Side-chain swaps in a minibinder against a Paenibacillus diguanylate cyclase

The target was a sensor domain-containing diguanylate cyclase from Paenibacillus, possibly only part of the full protein: MQPSPSGHDVFFRQLFDQSTDLIQGITLDYNLAYISPSCSTLLKRSPEDLLGQPCYSHIYEDDLIRFQQAVEQLIHEQIPFHLQYRYVQANGSLIWLESKGSLIQIEHNLTGVGFITRDISEHKSIEENLTQMAYYDSLTTLPNRRLFQDRYYQSLLAAKRYQRKMALLYLDLDDFKLINDHYGHAVGDDLLKMVAARLSHCVRDPDTVCRLGGDEFVILLQQFEQKEDIVKVSERVLDAISSRFVIQHHDIFITCSMGAAYYPHDGSDGNELLDIADAAMYQAKRSGKNDIKL

The starting design was an 87-residue minibinder: MKVRRYKPEENLRLMYFRYKGYKVDVLVEKDGDDYIVGNYRILKDGDFEDVDLSLSDLQEAVDEIEEVSEDKVAEVLKDIVLDKLNQ

Co-folded model of the target and the binder:
């Protein structure tokens, strides 16, 4: 089903005009000579406002040099244009665009550049959401078990290489099930969020607080000088968690039990250190709770 | 003292200021008109600075505020921390 030559031209014009992708044509002086009507939806700008202006007029400033260099490489070095960049819509909002561009030649004369551009903002948002789901706990936004493992083994490798110290603190909330049983899971979830926030303020910036699941947390401590520094962090944790919470108009009191393991003092094997910290935490629970075993 | 919402919980506030190289953060938990000092952190050059200041001390000061508001809580907490840092 091929239209006649004159119908062919009408057919392709309608195809471009009805495309949801943004189609642009620029002159060799970088000025827009054609832009498809979809720019009103995608860019929030009318063709009248864009035609005759430089194609880069509304590129986000941090992306501008990269964009200009890519156009110049296409025109002068015939390197295909393929770029992801941010664009400033008329309302000031940023969107992510992906453009593919090629040279336009008519009767062997280079006349300009054509771009096909699509909105990739949803793809960028999905990538960010997948990263959050893969590495962060959805309830507390703390690093999850997977991110903890990555950071733990990287920290251990660095500690071995540079002869630095590293410590683990395993932490379990005492009697958290009773909180859920008495107040319901909504209050229990809010308690976990508050606990996460308090724990994050017990450590320095290089340190990591993670939620492993349920009522279990782990803290990875780095770049410390003495074992006493770990004791001080542990005391801050015990004090902060045992202090009163107010959640949904309930006064709530809870404590935690902790176990520690130190590299290199307690060993050099990563799995053995995890086992040592876990066993110490269990001992704290059995010996009265609201404590740390070193 | 600056105040902002602490993610992910809408009822959390981070009250903070910088003073002579100190980084002071106070985590405040809000439930209606109840304000709880959940934790605080005072750093200098990336390390904890030991001050003679307990969570109980901070909470007692907050509990004494008449006609409590977020701004008054922030002012009271800043004053107490500054007093301790200047000792």
């Amino acid at each position: 089903m091929q239209p006649s030559p004159s119908g062919h031209d009408v057919f392709f014009r309608q195809l471009f005009d009805q495309s949801t992708d943004l189609i642009q044509g620029i002159t060799l002086d970088y000025n827009l000579a054609y832009i498809s009507p979809s720019c009103s939806t995608l860019l929030k700008r009318s063709p009248e406002d864009l035609l005759g202006q430089p194609c880069y007029s509304h590129i986000y400033e941090d992306d501008l040099i990269r964009f200009q260099q890519a156009v110049e490489q296409l025109i002068h070095e015939q390197i295909p244009f393929h770029l992801q960049y941010r664009y400033v819509q008329a309302n000031g909002s940023l969107i992510w665009l992906e453009s593919k561009g090629s040279l336009i030649q008519i009767e062997h004369n280079l006349t300009g550049v054509g771009f096909i551009t699509r909105d990739i903002s949803e793809h960028k948002s999905i990538e960010e959401n997948l990263t959050q789901m893969a590495y962060y706990d959805s309830l507390t936004t703390l690093p999850n078990r997977r991110l903890f493992q990555d950071r733990y083994y990287q920290s251990l490798l660095a500690a071995k290489r540079y002869q630095r110290k590293m410590a683990l603190l395993y932490l379990d909330l005492d009697d958290f099930k009773l909180i859920n049983d008495h107040y319901g899971h909504a209050v229990g979830d809010d308690l976990l969020k508050m606990v996460a926030a308090r724990l994050s303020h017990c450590v320095r910036d290089p340190d990591t607080v993670c939620r492993l699941g349920g009522d279990e947390f782990v803290i990875l401590l780095q770049q410390f000088e003495q074992k006493e520094d770990i004791v001080k962090v542990s005391e801050r944790v015990l004090d902060a968690i045992s202090s009163r919470f107010v959640i949904q108009h309930h006064d709530i009191f809870i404590t935690c039990s902790m176990g520690a393991a130190y590299y290199p003092h307690d060993g050099s094997d990563g799995n053995e250190l995890l086992d040592i910290a876990d066993a110490a935490m269990y001992q704290a629970k059995r010996s009265g709770k609201n404590d740390i075993k070193l | 003292m600056k105040v902002r919402r602490y993610k992910p919980e809408e009822n959390l506030r981070l009250m903070y200021f910088r003073y002579k190289g100190y980084k002071v953060d106070v985590l405040v938990e809000k439930d209606g008109d109840d304000y709880i000092v959940g934790n605080y952190r005072i750093l200098k050059d990336g390390d904890f600075e030991d001050v003679d200041l307990s969570l109980s001390d901070l909470q007692e000061a907050v509990d004494e505020i008449e006609e409590v508001s977020e701004d008054k809580v922030a002012e009271v907490l800043k004053d107490i921390v500054l007093d301790k840092l200047n000792q």

All structures and binding outcomes here were predicted by computer, and none was measured.

The site centered on a target helix carrying Lys193, Met194, Ala197, Arg198, His201 and Cys202, and on the following loop of Val203, Arg204 and Asp205. Around these lay the target's Thr141, Lys232, Arg236, Arg244, Val246 and His249. The binder met this mix of charged and nonpolar groups mainly with its third and fourth strands and nearby loops. Every swap was made in the binder, and every residue numbered above 87 belongs to the target. Each mutant was built on, and compared with, the best design so far, called the incumbent.

The first mutant carried I36Y, in the binder's fourth strand, where the isoleucine had rested against the target's Val246. With I36Y in place, the target was predicted to be engaged better than by the starting design. Tyr36 kept the Val246 contact, and the binder's Asp31 gained a hydrogen bond to the backbone of Gln248. The larger ring may have settled this edge of the interface into a better fit. The mutant became the incumbent.

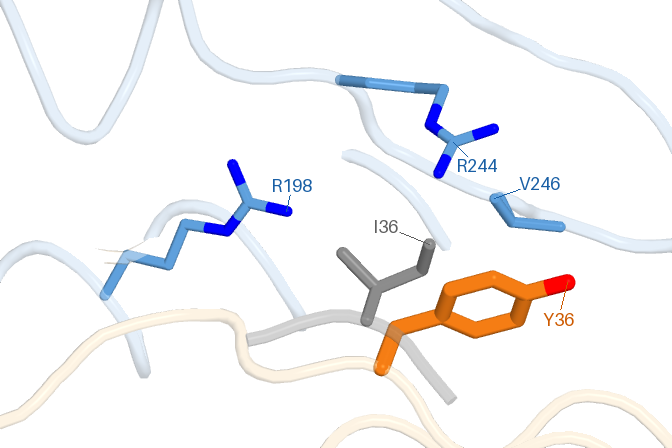
The I36Y swap beside Arg198, Arg244 and Val246, with the old side chain in gray, the new one in orange and target residues in blue. These views use one predicted model apiece and draw its polar contacts as dashes; a bond that most other predictions lack is treated as absent in the text.

K7L/F48Y changed two binder loops. Lys7 had only grazed the target's Thr141, while Phe48 had lain against Cys202, Val203, Arg204 and Arg236. The pair seemed to enhance computed affinity. Leu7 made no lasting contact, Tyr48 kept only the packing on Arg236, and the binder's Tyr40 lost its backbone hydrogen bond to that arginine, so the contacts did not explain the gain. Removing a lysine near a basic surface may have helped, but neither swap could be credited alone. Both were carried forward.

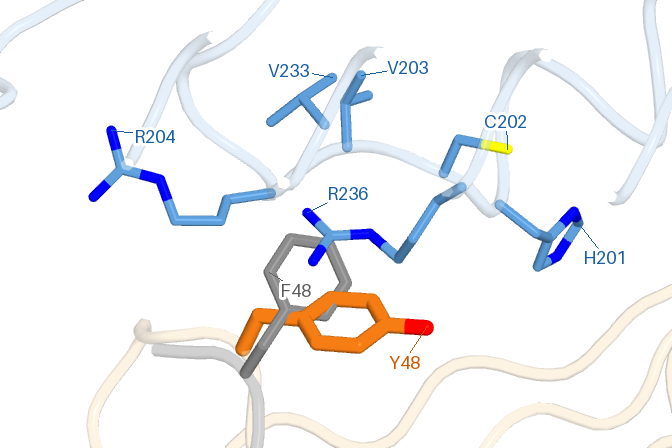
The F48Y swap with the target's His201, Cys202, Val203, Arg204 and Arg236.

E29L/R41S replaced two charged strand residues. The binder's Glu29 had touched Met194 and formed a salt bridge with Arg198. Its Arg41 had packed against His201, hydrogen-bonded to the Val203 backbone and paired with Asp205. Predicted binding after these swaps was far weaker, and the incumbent stayed. The mutant could not be placed reliably on the target. Serine is too short to do the several jobs of that arginine, which made R41S a plausible cause, although its effect was not separated from that of E29L.

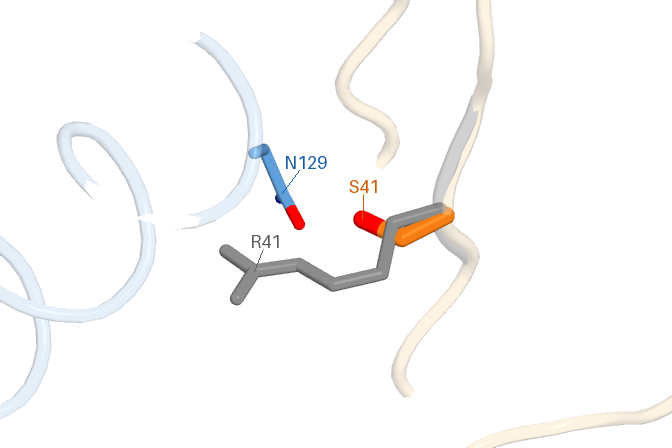
The R41S swap near the target's Asn129, with the incumbent superimposed on the mutant's pose.

In L7E/L43V, the binder's Leu7 had lacked a steady partner, and Leu43, in the fourth strand, had only brushed Arg204 and Asp205. With these swaps in place, the modelled target was engaged far worse than by the incumbent. No dependable binding arrangement emerged, and such light contacts did not account for so large a loss. The shorter valine may have left its neighbors less well supported, or the glutamate may have been unwelcome at the rim of the site.

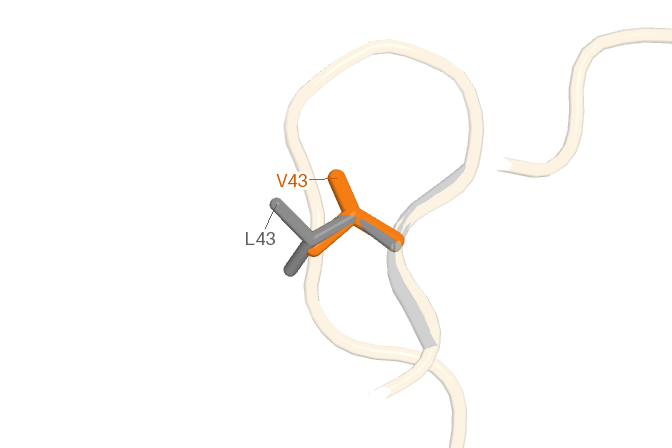
The L43V swap, with the incumbent superimposed on the mutant's pose.

K23R/L43D altered the binder's Lys23, a third-strand residue that had formed a salt bridge with Asp205, along with the same lightly touching Leu43. The combination seemed to diminish predicted affinity greatly and was set aside. The binder's position became uncertain. Arginine preserved the charge at position 23, though with a different shape, whereas aspartate at 43 removed a nonpolar side chain and could have repelled the target's Asp205. That made L43D the likelier cause.

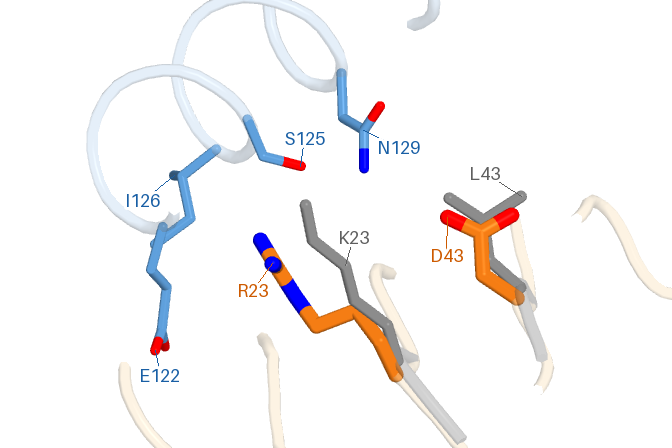
The K23R and L43D swaps with the target's Glu122, Ser125, Ile126 and Asn129, the incumbent overlaid on the mutant's pose.

L7E/L43D put acids in place of both binder leucines, the unpartnered one at 7 and the one beside Arg204 and Asp205. Computed binding after the change was far weaker, again without a trustworthy pose. Every mutant that replaced Leu43 had fared badly, suggesting that it mattered more than its contacts implied, although each carried a second swap. Added negative charge was evidently no guarantee of a better fit to a basic site.

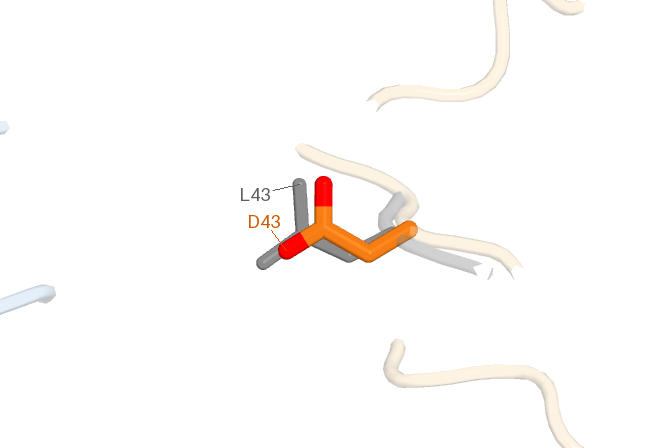
The L43D swap, with the incumbent overlaid on the mutant's pose.

L12K was a single swap in the binder's second strand, where the leucine had made glancing contact with Lys193, Met194 and Ala197. With the lysine in place, the target was predicted to be engaged far worse than by the incumbent. No new contacts could be assigned with confidence, but here the loss belonged to one swap. A positive charge probably suited neither the nonpolar Met194 and Ala197 nor the like-charged Lys193.

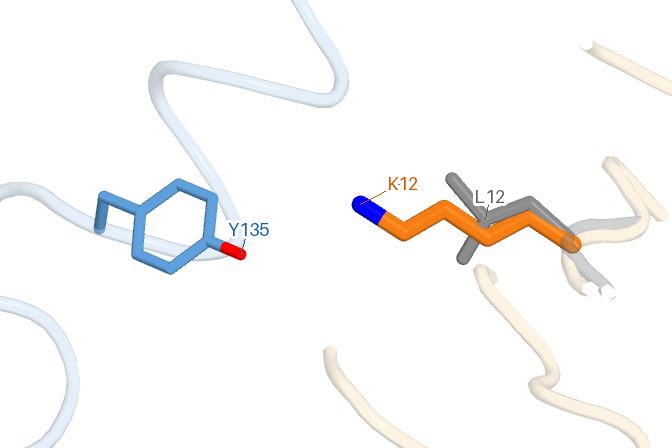
The L12K swap near the target's Tyr135, with the incumbent superimposed on the mutant's pose.

Y48R replaced the binder tyrosine that had leaned on the target's Arg236. It seemed to diminish modelled affinity sharply, and the incumbent stood. The mutant found no convincing place on the target. An aromatic ring can lie favorably against an arginine, whereas a new arginine near Arg236 and Arg204 would probably have been repelled.

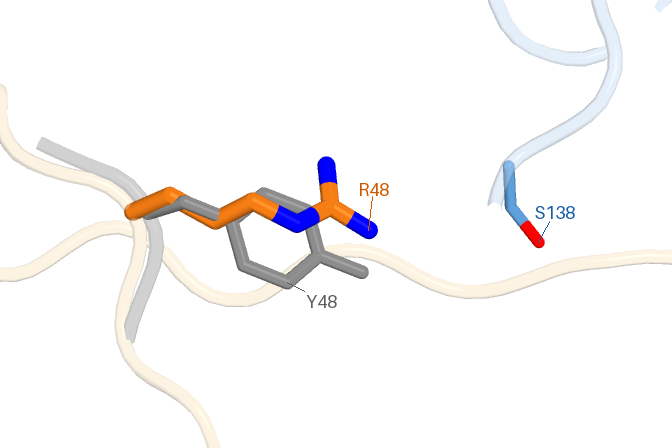
The Y48R swap near the target's Ser138, with the incumbent superimposed on the mutant's pose.

E10D/E29A shortened two binder glutamates. Glu10, in a loop, had made no steady target contact, and Glu29 had packed against Met194 and paired with Arg198. Predicted binding after these swaps was stronger. Asp10 remained without a partner, and Ala29 only skimmed Met194. Elsewhere in the binder, Tyr6 gained packing against His201, and Leu7 against Thr141 and Lys193. Meanwhile Glu9 lost its salt bridge to Lys193, Asp31 its bond to the Gln248 backbone, and Asn39 its packing on His201. A small residue at 29 may have let the binder sit more comfortably along the helix, though E10D could also have contributed. The salt bridge to Arg198 was dispensable here, and this mutant became the incumbent.

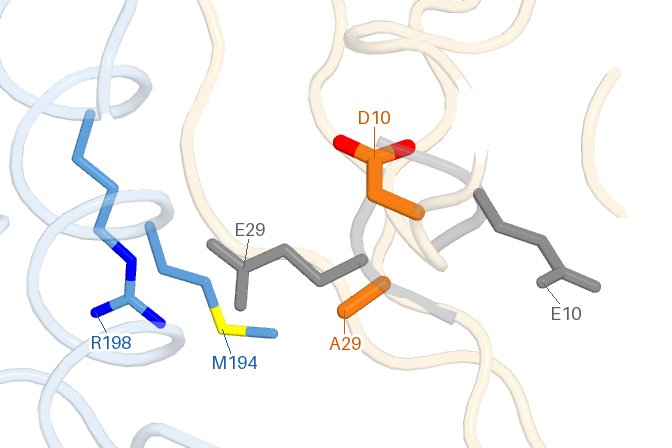
The E29A and E10D swaps, shown with the target's Met194 and Arg198.

G38A/Y48F added a methyl group at one binder position and removed a hydroxyl at another. Gly38, in the fourth strand, had hydrogen-bonded through its backbone to Arg198. Tyr48, in the new incumbent, had bonded to the His201 backbone and packed against Cys202 and Arg236. With both swaps in place, the target was engaged far worse in the prediction, and the pose was unreliable. Phenylalanine could not make the tyrosine's hydrogen bond, but it had been tolerated in the starting design, so crowding by the new methyl at 38 was also a reasonable suspect.

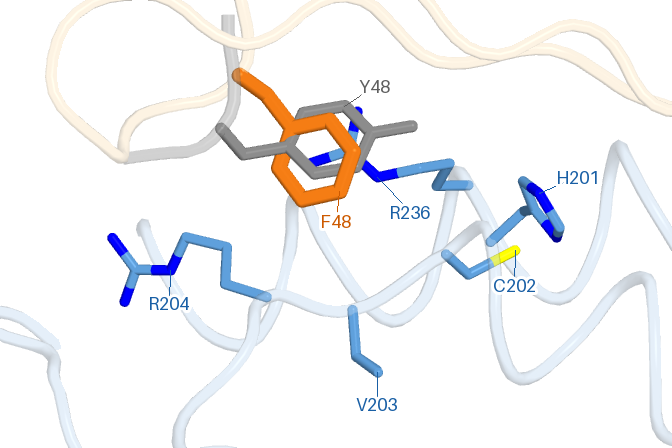
The Y48F swap with the target's His201, Cys202, Val203, Arg204 and Arg236.

Y36I/R41I changed two residues of the binder's fourth strand. Tyr36 had lain against Arg244 and Val246, and Arg41 had held His201, Val203 and Asp205. The pair seemed to diminish computed affinity severely, leaving no well-defined complex. Returning to isoleucine at 36 probably cost something, but the starting design had formed an interface with it. As with serine earlier, isoleucine at 41 could supply neither the hydrogen bond nor the salt bridge, which pointed again to the arginine.

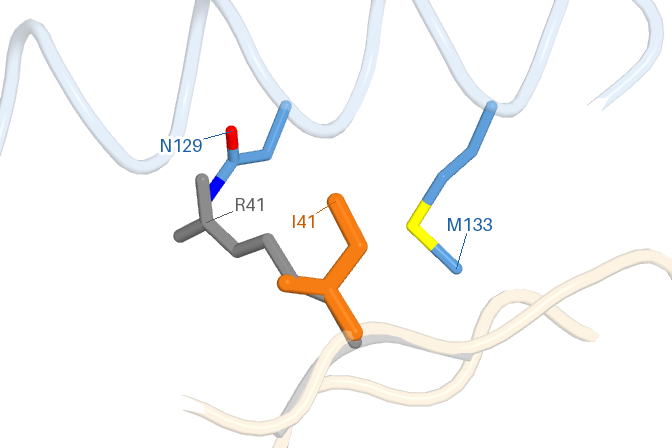
The R41I swap near the target's Asn129 and Met133, with the incumbent overlaid on the mutant's pose.

L27D/G46K introduced two charges into the binder. Leu27, in the third strand, had covered Ala197 and His201, and Gly46, in a loop, had just reached Arg204. Binding after these swaps was expected to be far weaker, and the mutant's placement was doubtful. Either could have been responsible: aspartate would be costly to bury against Ala197, and lysine would bring a like charge toward Arg204.

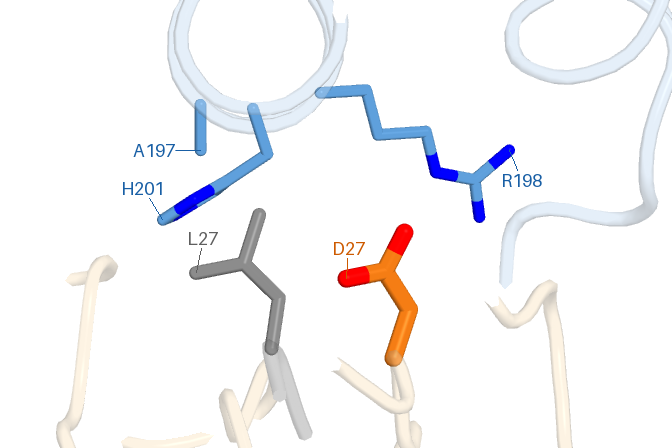
The L27D swap with the target's Ala197, Arg198 and His201.

Y6V/G38W shrank one binder residue and enlarged another. Tyr6 had rested on Ala197 and His201, and the Gly38 backbone had bonded to Arg198. With this pair in place, predicted engagement of the target was far worse than with the incumbent. No reliable contacts could be read. Valine may have fallen short of the helix, and tryptophan may have kept the strand from approaching it, but the two effects could not be told apart.

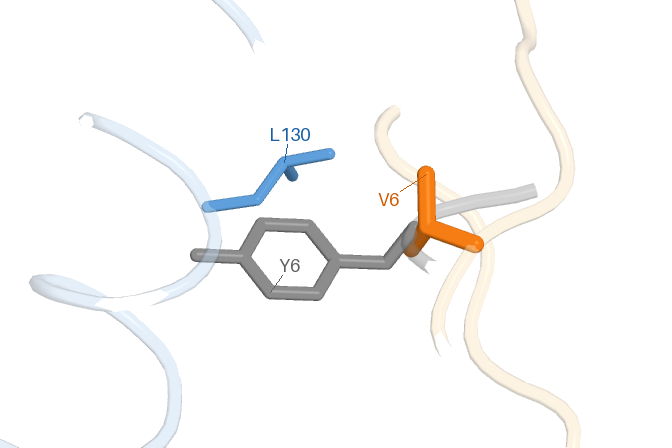
The Y6V swap near the target's Leu130, with the incumbent superimposed on the mutant's pose.

G38A/Y48R revisited the binder glycine beside Arg198 and the tyrosine that had met His201, Cys202 and Arg236. The swaps seemed to diminish predicted affinity greatly, and the binder had no settled position. Y48R alone had been very damaging in an earlier incumbent, probably through charge repulsion, so this mutant said little about alanine at 38.

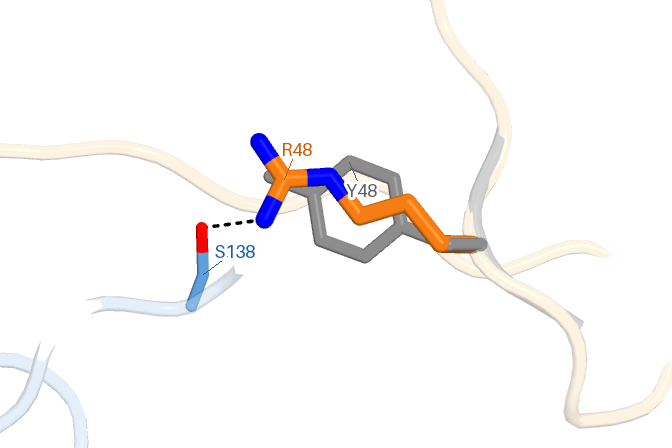
The Y48R swap beside the target's Ser138, with the incumbent overlaid on the mutant's pose.

G46Y placed a ring at the binder loop position where glycine had lightly touched Arg204. Modelled binding after G46Y was far weaker, with no credible pose to inspect. Glycine can adopt backbone angles that other residues resist, and it takes up little room. Either property might have been needed here, which would also fit the result for the mutant containing G46K.

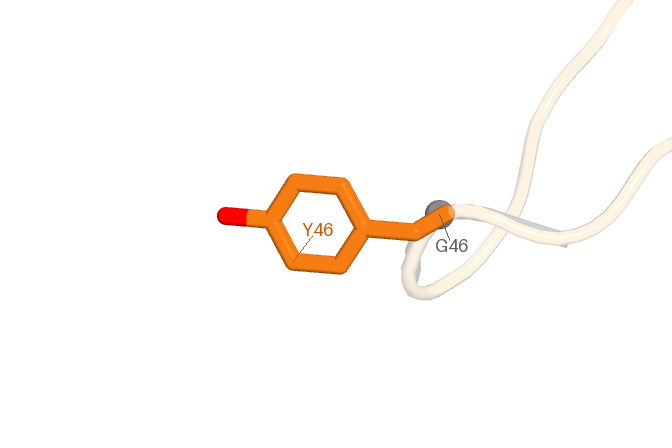
The G46Y swap, with the incumbent superimposed on the mutant's pose.

The best design overall carried K7L/E10D/E29A/I36Y/F48Y. It was predicted to bind far better than the starting design, through a confidently modelled interface. Its sequence was: MKVRRYLPEDNLRLMYFRYKGYKVDVLVAKDGDDYYVGNYRILKDGDYEDVDLSLSDLQEAVDEIEEVSEDKVAEVLKDIVLDKLNQ

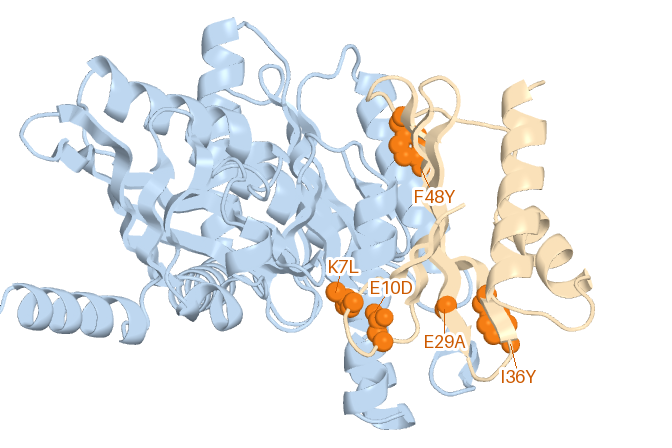
The whole final complex, with the target in pale blue, the binder in pale orange and the side chains that differ from the start as orange spheres.

Taken together, the predictions favored a binder that covered the target's Ala197 and His201 with aromatic or nonpolar side chains, here Tyr6 and Leu27, with Leu7 against Thr141 and Lys193 and Leu12 retained. Near Met194 and Arg198, they favored small binder residues, Ala29 and Gly38, with the glycine and Asn39 hydrogen-bonding to Arg198. At the target's loop, the best design matched charges: Lys23 and Arg41 paired with Asp205, and Asp47 with Arg204, against which Leu43 also packed. Binder tyrosines suited the flanks, Tyr36 on Arg244 and Val246 and Tyr48 on Cys202 and Arg236, while Asp31 bonded to His249 and Asp50 paired with Arg236.

The clearest things to avoid, each shown by a single swap, were lysine at binder position 12, arginine at 48 and tyrosine in place of Gly46. Paired swaps also argued, less directly, against replacing Arg41, Leu43 or Gly38, putting an acid at 27, or shrinking Tyr6. The predictions favored keeping even lightly touching leucines and glycines, whose few contacts were a poor guide to the cost of changing them.